Student: The target is a Sel1 repeat family protein from Oceanospirillales: MKYLLILLITLFFPTVSFGETKESMCLSYVAITGNIKKAHEYQPCLDASDLGIGSAQYSVGMSYGYAGKNDLEERYYRLAANNSNIAAYLSLGHVLRENSPWKAIYWYQRYAATKADGYGYAAILISNLFSELGDASQAEYWLEVCKLSPYKGCTNAYNKKL

The starting minibinder is: MSSEELIKVRKEVLRSQFDRAENADEEELDRIFDFFDDVEEIIKSFKRGESSESALSRLSDVLDKYGLDEFKELLRE

A model of the two together, with the target as the first chain:
């Protein structure tokens, strides 16, 4: 009687494992087995994305980026950002900076506001974008933000046209 | 209107809407971002040779589209 109850508990408990959630299956596929390029084709990643799991949405976004599907990449990064994935803020900045510098600045500033470890890196990216837009005072402000951070790369890479 | 004046108007209008984005919900952020796209396309076309008269007319139309009539004063020379 006791051992049957213990067996039923162990059978029930082990079958409900952390590794079987759609989120954990997607994370394992991407991070452990290195299949980031295929995440948009992996059903557990799609299912976790549909459930609003920001890390899965971010992974699907990156996968579409590797496939050259830039509109889908941006859409999934926006979903991830709406679900509090702060890496998506930085990636939206990267995707948008060439053609939509004001949008890129918005996302980079949002990343910097989280005070995440990369905020100094985001600050120099913002500084460079304001320099390219011809806003010297904002470019200097964000260069100073970078210089006050732990980030070591606070050099203005601005031998580009203004 | 000179290219310097058009760039100044662009900066003032975009900065104003950029400040509003801080507290925007997702739908308002999308509208602000669409506004950025519309303004930046006009500037890109102007830099490729669109006349300042045409660019200013299109910018006035964009301000109408987004209900930003308060900035039309900036379009006067």
């Amino acid at each position: 009687m006791k051992y049957l109850l213990i067996l039923l508990i162990t059978l029930f408990f082990p079958t409900v494992s952390f590794g079987e959630t759609k989120e954990s299956m997607c994370l394992s596929y991407v991070a452990i087995t290195g299949n980031i390029k295929k995440a948009h084709e992996y059903q557990p990643c799609l299912d976790a994305s549909d459930l609003g799991i920001g890390s899965a949405q971010y992974s699907v976004g990156m996968s579409y980026g590797y496939a050259g599907k830039n509109d889908l990449e941006e859409r999934y990064y926006r979903l991830a950002a709406n679900n509090s994935n702060i890496a998506a803020y930085l990636s939206l900045g990267h995707v948008l900076r060439e053609n939509s510098p004001w949008k890129a600045i918005y996302w980079y500033q949002r990343y910097a506001a989280t005070k995440a470890d990369g905020y100094g890196y985001a600050a120099i990216l913002i500084s460079n974008l304001f320099s390219e837009l011809g806003d010297a005072s904002q470019a200097e402000y964000w260069l100073e933000v970078c210089k006050l951070s732990p980030y070591k790369g606070c050099t203005n890479a601005y031998n580009k046209k203004l | 209107m000179s290219s310097e004046e058009l760039i100044k108007v662009r900066k003032e209008v975009l900065r104003s809407q950029f400040d509003r984005a801080e507290n925007a919900d997702e739908e308002e952020l999308d509208r602000i971002f669409d506004f950025f796209d519309d303004v930046e396309e006009i500037i890109k076309s102007f830099k490729r040779g669109e006349s300042s008269e045409s660019a200013l007319s299109r910018l006035s139309d964009v301000l109408d589209k987004y209900g930003l009539d308060e900035f039309k004063e900036l379009l006067r020379e």

Tutor: Every structure and every effect on binding here comes from computation, not experiment.

Student: The first trial swaps arginine 10 to lysine and leucine 14 to arginine, in binder helix 1. Arg10 grazes the target's Trp102 and Leu133, and Leu14 rests on Trp102. Does affinity go up or down?

Tutor: Neither, the prediction suggests, so the starting design remains the parent, our best so far. Both new side chains lie against Trp102, and Arg14 forms a salt bridge with target Asp135, without evident benefit.

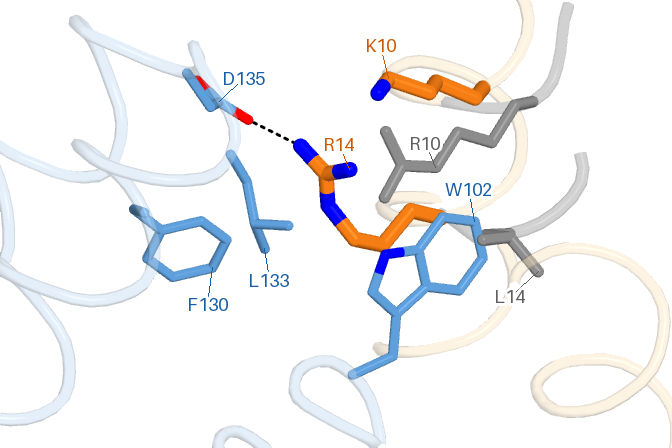
Arginine 10 to lysine and leucine 14 to arginine by target Trp102 and Asp135, with old side chains gray, new ones orange and target residues blue. The close-ups each come from a single predicted structure, whose polar contacts are dashed; only those that persist from model to model count as bonds in the text.

Student: In binder helix 2, Leu29 sits against target Tyr106 and Trp107. Tell me plainly whether leucine 29 to methionine helps or harms.

Tutor: It harms predicted binding badly. Methionine reaches the same two rings, so the contacts don't explain it. Perhaps leucine's branched shape fits better.

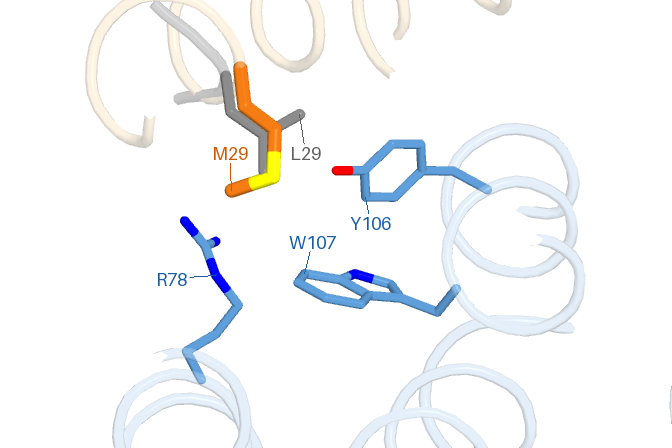
Leucine 29 to methionine by target Tyr106 and Trp107.

Student: On that helix, Asp30 and Asp37 form salt bridges with target Arg78 and Lys103, respectively. Is aspartate 30 to valine with aspartate 37 to glutamine an improvement?

Tutor: No, a large predicted regression, and the binder cannot be placed reliably. Removing both negative charges opposite positive target residues is the likely cause, though I can't apportion the blame.

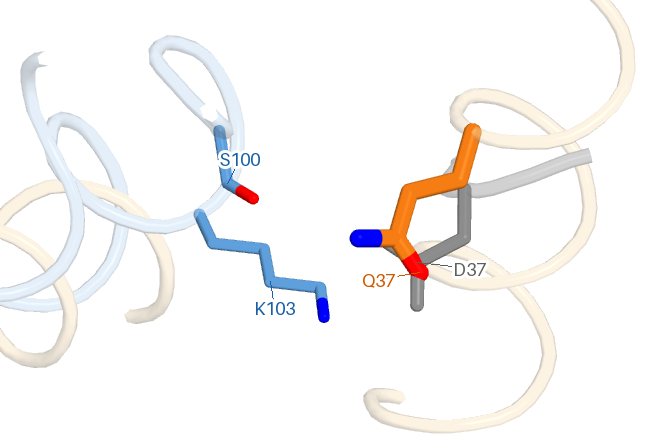
Aspartate 37 to glutamine, overlaid on the parent's pose, by target Ser100 and Lys103.

Student: What do leucine 14 to methionine and glutamate 22 to leucine do to affinity? Leu14 touches target Trp102, while Glu22, also in helix 1, has no lasting partner.

Tutor: They raise predicted affinity, and both enter the parent. Met14 stays on Trp102, and Leu22 now meets target Tyr106. Covering more of that ring plausibly helps, but either swap could be responsible.

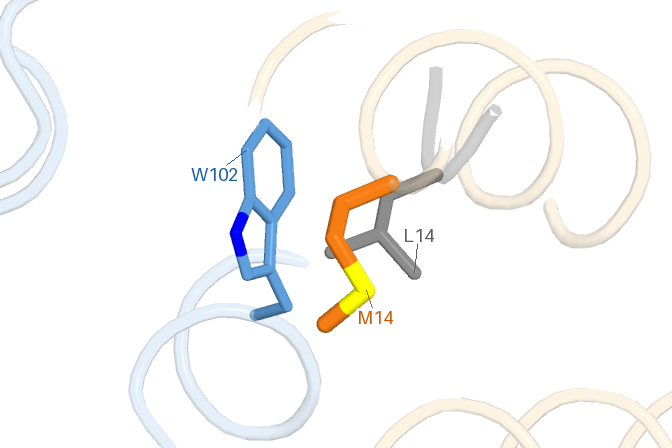
Leucine 14 to methionine by target Trp102.

Student: Lys11, in binder helix 1, hydrogen-bonds to the backbone of target Gly134 and leans on Asp135. Which way does lysine 11 to valine push affinity?

Tutor: Neither way in the model, so the parent keeps lysine. Valine still touches Asp135 but loses the hydrogen bond, which apparently contributes little.

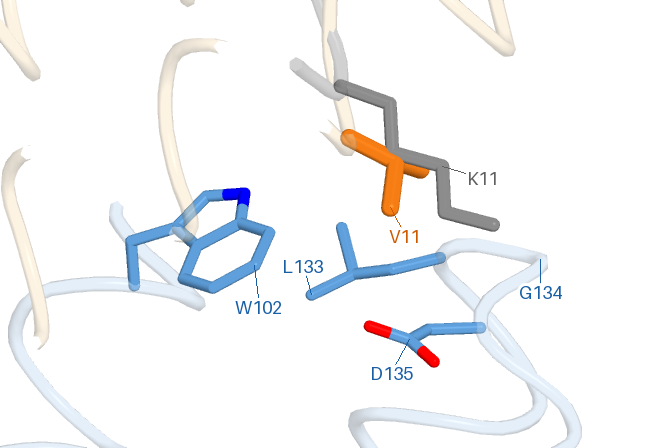
Lysine 11 to valine by target Gly134 and Asp135.

Student: In binder helix 2, Phe33 nestles against target Lys103, Tyr106 and Trp107, while Glu40 just brushes Trp102. Do phenylalanine 33 to glutamine and glutamate 40 to serine help or harm?

Tutor: They do severe predicted harm, leaving no trustworthy pose. I suspect the loss of a well-packed aromatic ring, although the serine may contribute.

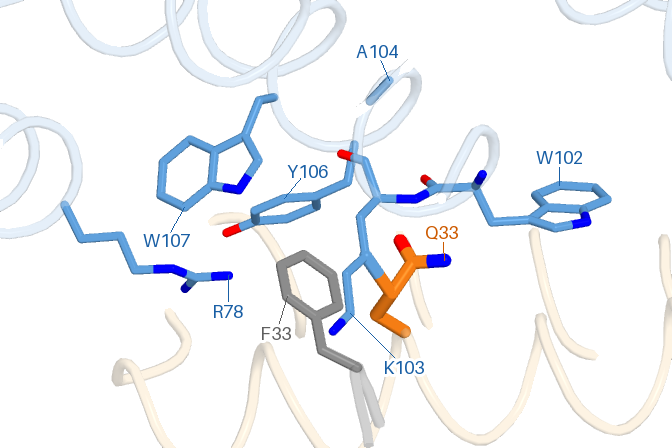
Phenylalanine 33 to glutamine by target Lys103, Tyr106 and Trp107.

Student: Back to the binder's Leu29, on target Tyr106 and Trp107. Does leucine 29 to lysine improve binding?

Tutor: No, it is a predicted regression. Lysine keeps Tyr106, loses Trp107 and brings positive charge near target Arg78, while binder Glu26 loses its hydrogen bond to target Asn82. Repulsion may matter, but neutral methionine also fares poorly, so shape probably counts too.

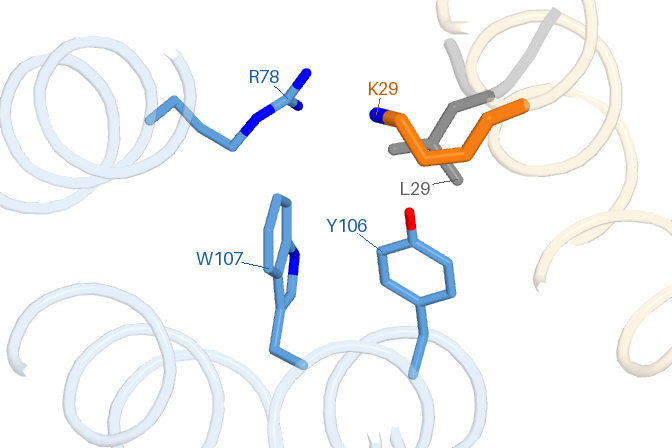
Leucine 29 to lysine by target Arg78, Tyr106 and Trp107.

Student: Arg15, in binder helix 1, lies on target Trp102 and forms a salt bridge with Asp135. What does arginine 15 to leucine do to affinity?

Tutor: It reduces computed affinity. Leucine touches the target's Trp102, Phe130 and Gln138, but that packing seems not to repay the lost charge pair.

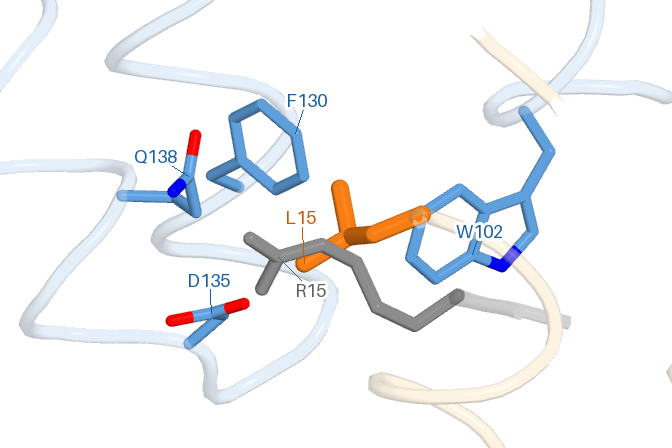
Arginine 15 to leucine by target Trp102, Phe130, Asp135 and Gln138.

Student: In helix 2, Glu26 hydrogen-bonds to target Asn82, and Glu40 skims Trp102. Do glutamate 26 to phenylalanine and glutamate 40 to phenylalanine send affinity up or down?

Tutor: Far down, by prediction. Phe26 rests on Asn82 and Phe40 on target Pro101. These rings cannot replace the hydrogen bond, and two acids vanish from a helix facing positive residues, either of which may hurt.

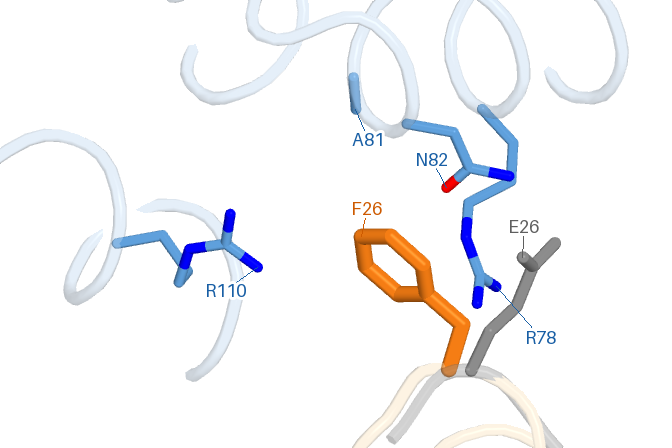
Glutamate 26 to phenylalanine by target Arg78 and Asn82.

Student: Ala21, in binder helix 1, touches target Tyr106, and Asp37 pairs with target Lys103. Do alanine 21 to methionine and aspartate 37 to tyrosine help or harm?

Tutor: They harm modelled binding greatly, and no dependable pose emerges. Methionine might crowd Tyr106, and tyrosine gives up the salt bridge, but this trial cannot separate the two.

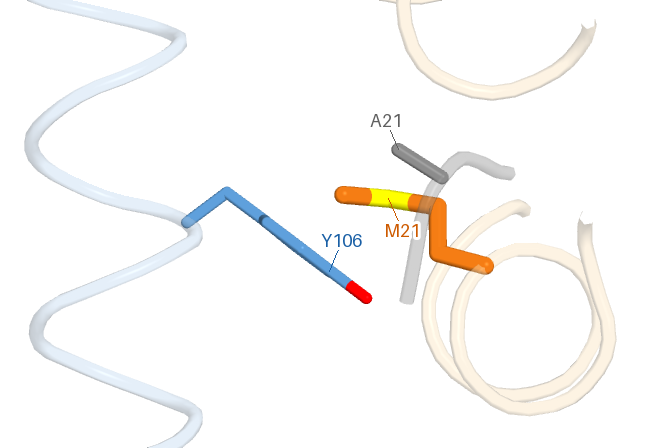
Alanine 21 to methionine by target Tyr106.

Student: Phe18, in binder helix 1, contacts the target's Trp102, Ile105, Tyr106 and Gln109. Is phenylalanine 18 to leucine an improvement?

Tutor: Yes, a predicted improvement, and it joins the parent. Leucine keeps Trp102, Ile105 and Tyr106, while binder Leu22 takes over Gln109. The smaller hydrophobic side chain may let the helix settle more comfortably.

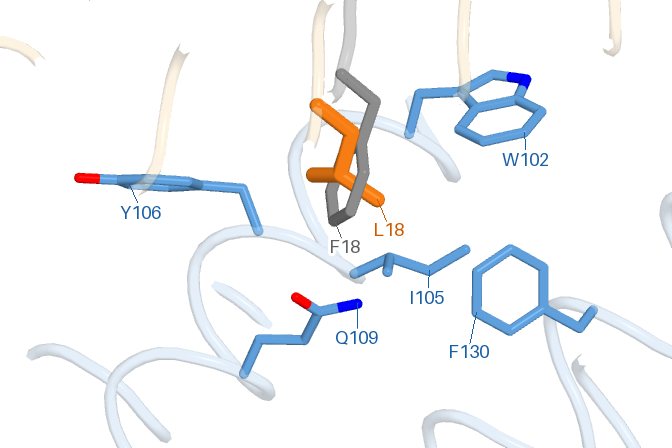
Phenylalanine 18 to leucine by target Trp102, Ile105, Tyr106 and Gln109.

Student: Asp30 pairs with target Arg78, and Phe33 meets Lys103, Tyr106 and Trp107. What do aspartate 30 to glutamate and phenylalanine 33 to tyrosine do to affinity?

Tutor: They lower it in the model. Glu30 keeps the salt bridge, and Tyr33 lies against Arg78 and Lys103 and hydrogen-bonds to Trp107, but leaves Tyr106. Binder Glu26 loses target Asn82, and Leu29 loses Trp107, so these small enlargements may unsettle their neighbours.

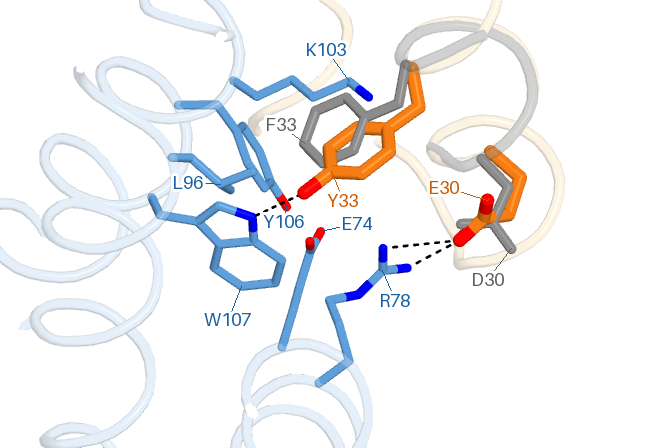
Aspartate 30 to glutamate and phenylalanine 33 to tyrosine by target Arg78, Lys103 and Trp107.

Student: Leu29 and Phe33 share target Tyr106 and Trp107, and Phe33 also reaches Lys103. With leucine 29 to methionine and phenylalanine 33 to isoleucine, does affinity rise or fall?

Tutor: It is predicted to fall sharply. Both stay on Tyr106 and Ile33 keeps Lys103, but neither reaches Trp107. Met29 alone is already costly in an earlier parent, so isoleucine's share is unclear.

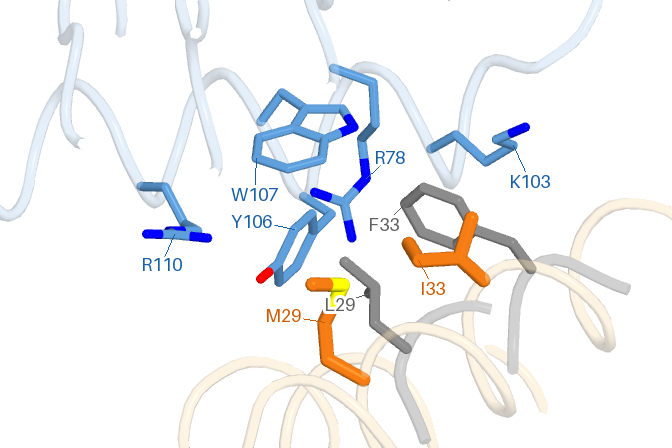
Leucine 29 to methionine and phenylalanine 33 to isoleucine by target Lys103, Tyr106 and Trp107.

Student: Met14 rests on target Trp102, and Arg15 touches Trp102 and Gln138 while pairing with Asp135. Do methionine 14 to leucine and arginine 15 to serine help or harm?

Tutor: They harm predicted binding. Leu14 still meets Trp102, but short Ser15 hardly reaches Trp102 or Asp135. The missing salt bridge fits the result with leucine at 15, though reverting position 14 may also cost something.

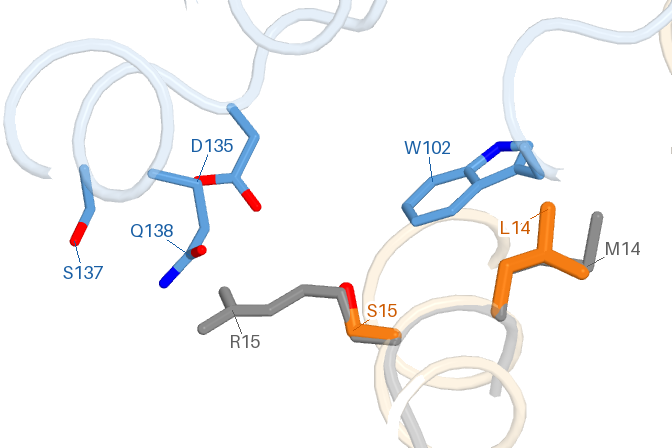
Methionine 14 to leucine and arginine 15 to serine by target Trp102, Asp135 and Gln138.

Student: Does aspartate 30 to asparagine, at the salt bridge to target Arg78, improve binding?

Tutor: No, predicted binding is neither better nor worse, so Asp30 stays. Asparagine hydrogen-bonds to Arg78, which suggests a polar partner suffices even without the charge.

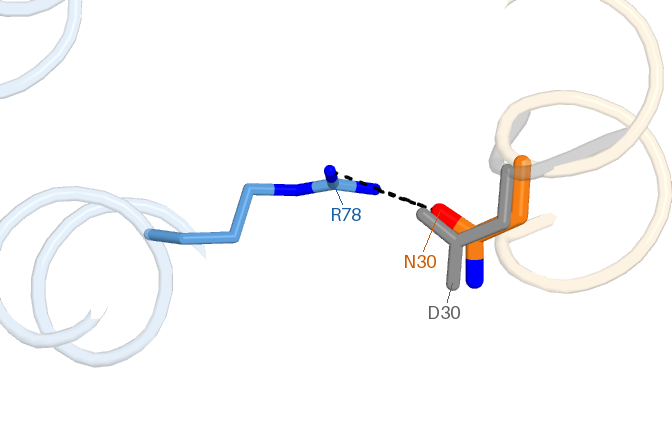
Aspartate 30 to asparagine by target Arg78.

Student: Glu26 hydrogen-bonds to target Asn82, and Phe33 sits against Lys103, Tyr106 and Trp107. What do glutamate 26 to aspartate and phenylalanine 33 to tryptophan do to affinity?

Tutor: They reduce expected affinity. Asp26 keeps Asn82 and adds a salt bridge to target Arg78, and Trp33 retains phenylalanine's partners. However, the binder's Leu18, Leu29 and Phe36 lose target Ile105, Trp107 and Lys103, respectively. The larger ring may be propping the surfaces apart, though it isn't tested alone.

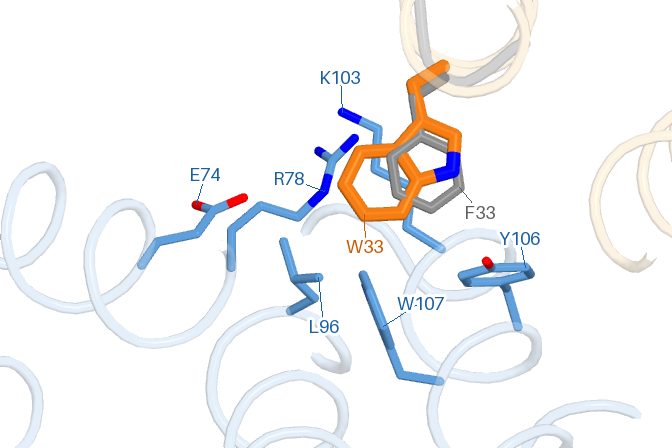
Phenylalanine 33 to tryptophan by target Lys103, Tyr106 and Trp107.

Student: Arg15 engages target Trp102, Asp135 and Gln138, and Ala21 touches Tyr106. Do arginine 15 to tryptophan and alanine 21 to leucine push affinity up or down?

Tutor: Steeply down, in the prediction. Trp15 lies on target Phe130 and Gln138, with no salt bridge. Leu21 touches Tyr106, but binder Leu18 and Leu22 lose that ring, and Leu18 also leaves Trp102. Added bulk probably dislodges helix 1.

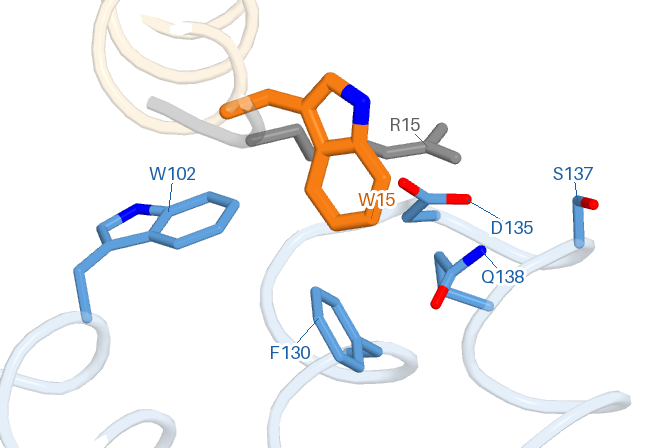
Arginine 15 to tryptophan by target Trp102, Phe130, Asp135 and Gln138.

Student: Asp37 pairs with target Lys103. Does aspartate 37 to tyrosine, on its own, help or harm?

Tutor: It harms computed binding severely. Tyrosine finds no stable partner, and binder Leu29 slips off target Trp107. The salt bridge looks important, and this swap could by itself account for the earlier loss alongside Met21.

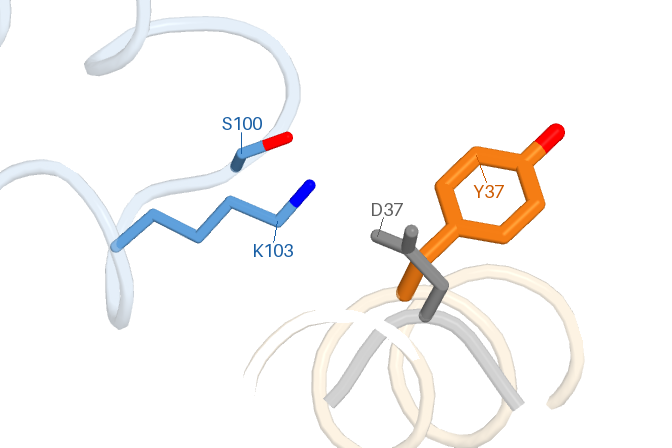
Aspartate 37 to tyrosine by target Ser100 and Lys103.

Student: Arg10 only grazes target Trp102 and Leu133. Is arginine 10 to phenylalanine an improvement?

Tutor: Yes, a predicted improvement, and it enters the parent. Phe10 has no persistent target contact, so the effect may be indirect. Binder Glu40 now rests on target Ser100 and Trp102 and hydrogen-bonds to the Trp102 backbone. Similar contacts with Trp102 appear in weaker variants, though, so the cause is uncertain.

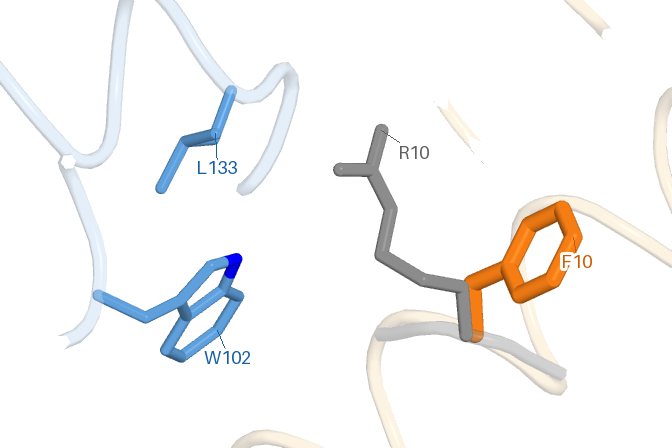
Arginine 10 to phenylalanine by target Trp102 and Leu133.

Student: Which design comes out best overall?

Tutor: The one carrying Phe10, Met14, Leu18 and Leu22. Its predicted binding is far better than the starting design's, and its interface is modelled with confidence: MSSEELIKVFKEVMRSQLDRALNADEEELDRIFDFFDDVEEIIKSFKRGESSESALSRLSDVLDKYGLDEFKELLRE

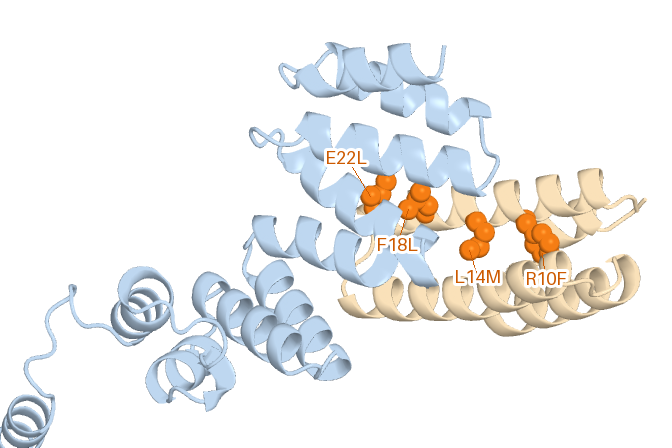
The final complex, with the target pale blue, the binder pale orange and side chains that differ from the start as orange spheres.

Student: So what does this target want from a binder?

Tutor: The predictions favor well-fitted hydrophobic side chains over the target's Trp102, Ile105, Tyr106 and Trp107. Binder helix 1 supplies Met14, Leu18, a small Ala21 and Leu22, and helix 2 supplies Leu29, Phe33 and Phe36. Leucine beats phenylalanine at 18, and both alternatives tried at 29. Every variant replacing Phe33 does worse, though each carries a second swap.

Around that core, they favor binder Arg15 against target Asp135, Asp37 against Lys103, and polar partners at 26 and 30 for Asn82 and Arg78. Position 30 can do without its charge, position 11 tolerates valine, and phenylalanine is preferred to arginine at 10. Avoid giving up the salt bridges at 15 and 37 or placing positive charge near target Arg78, and be wary of extra bulk at 21 and 33.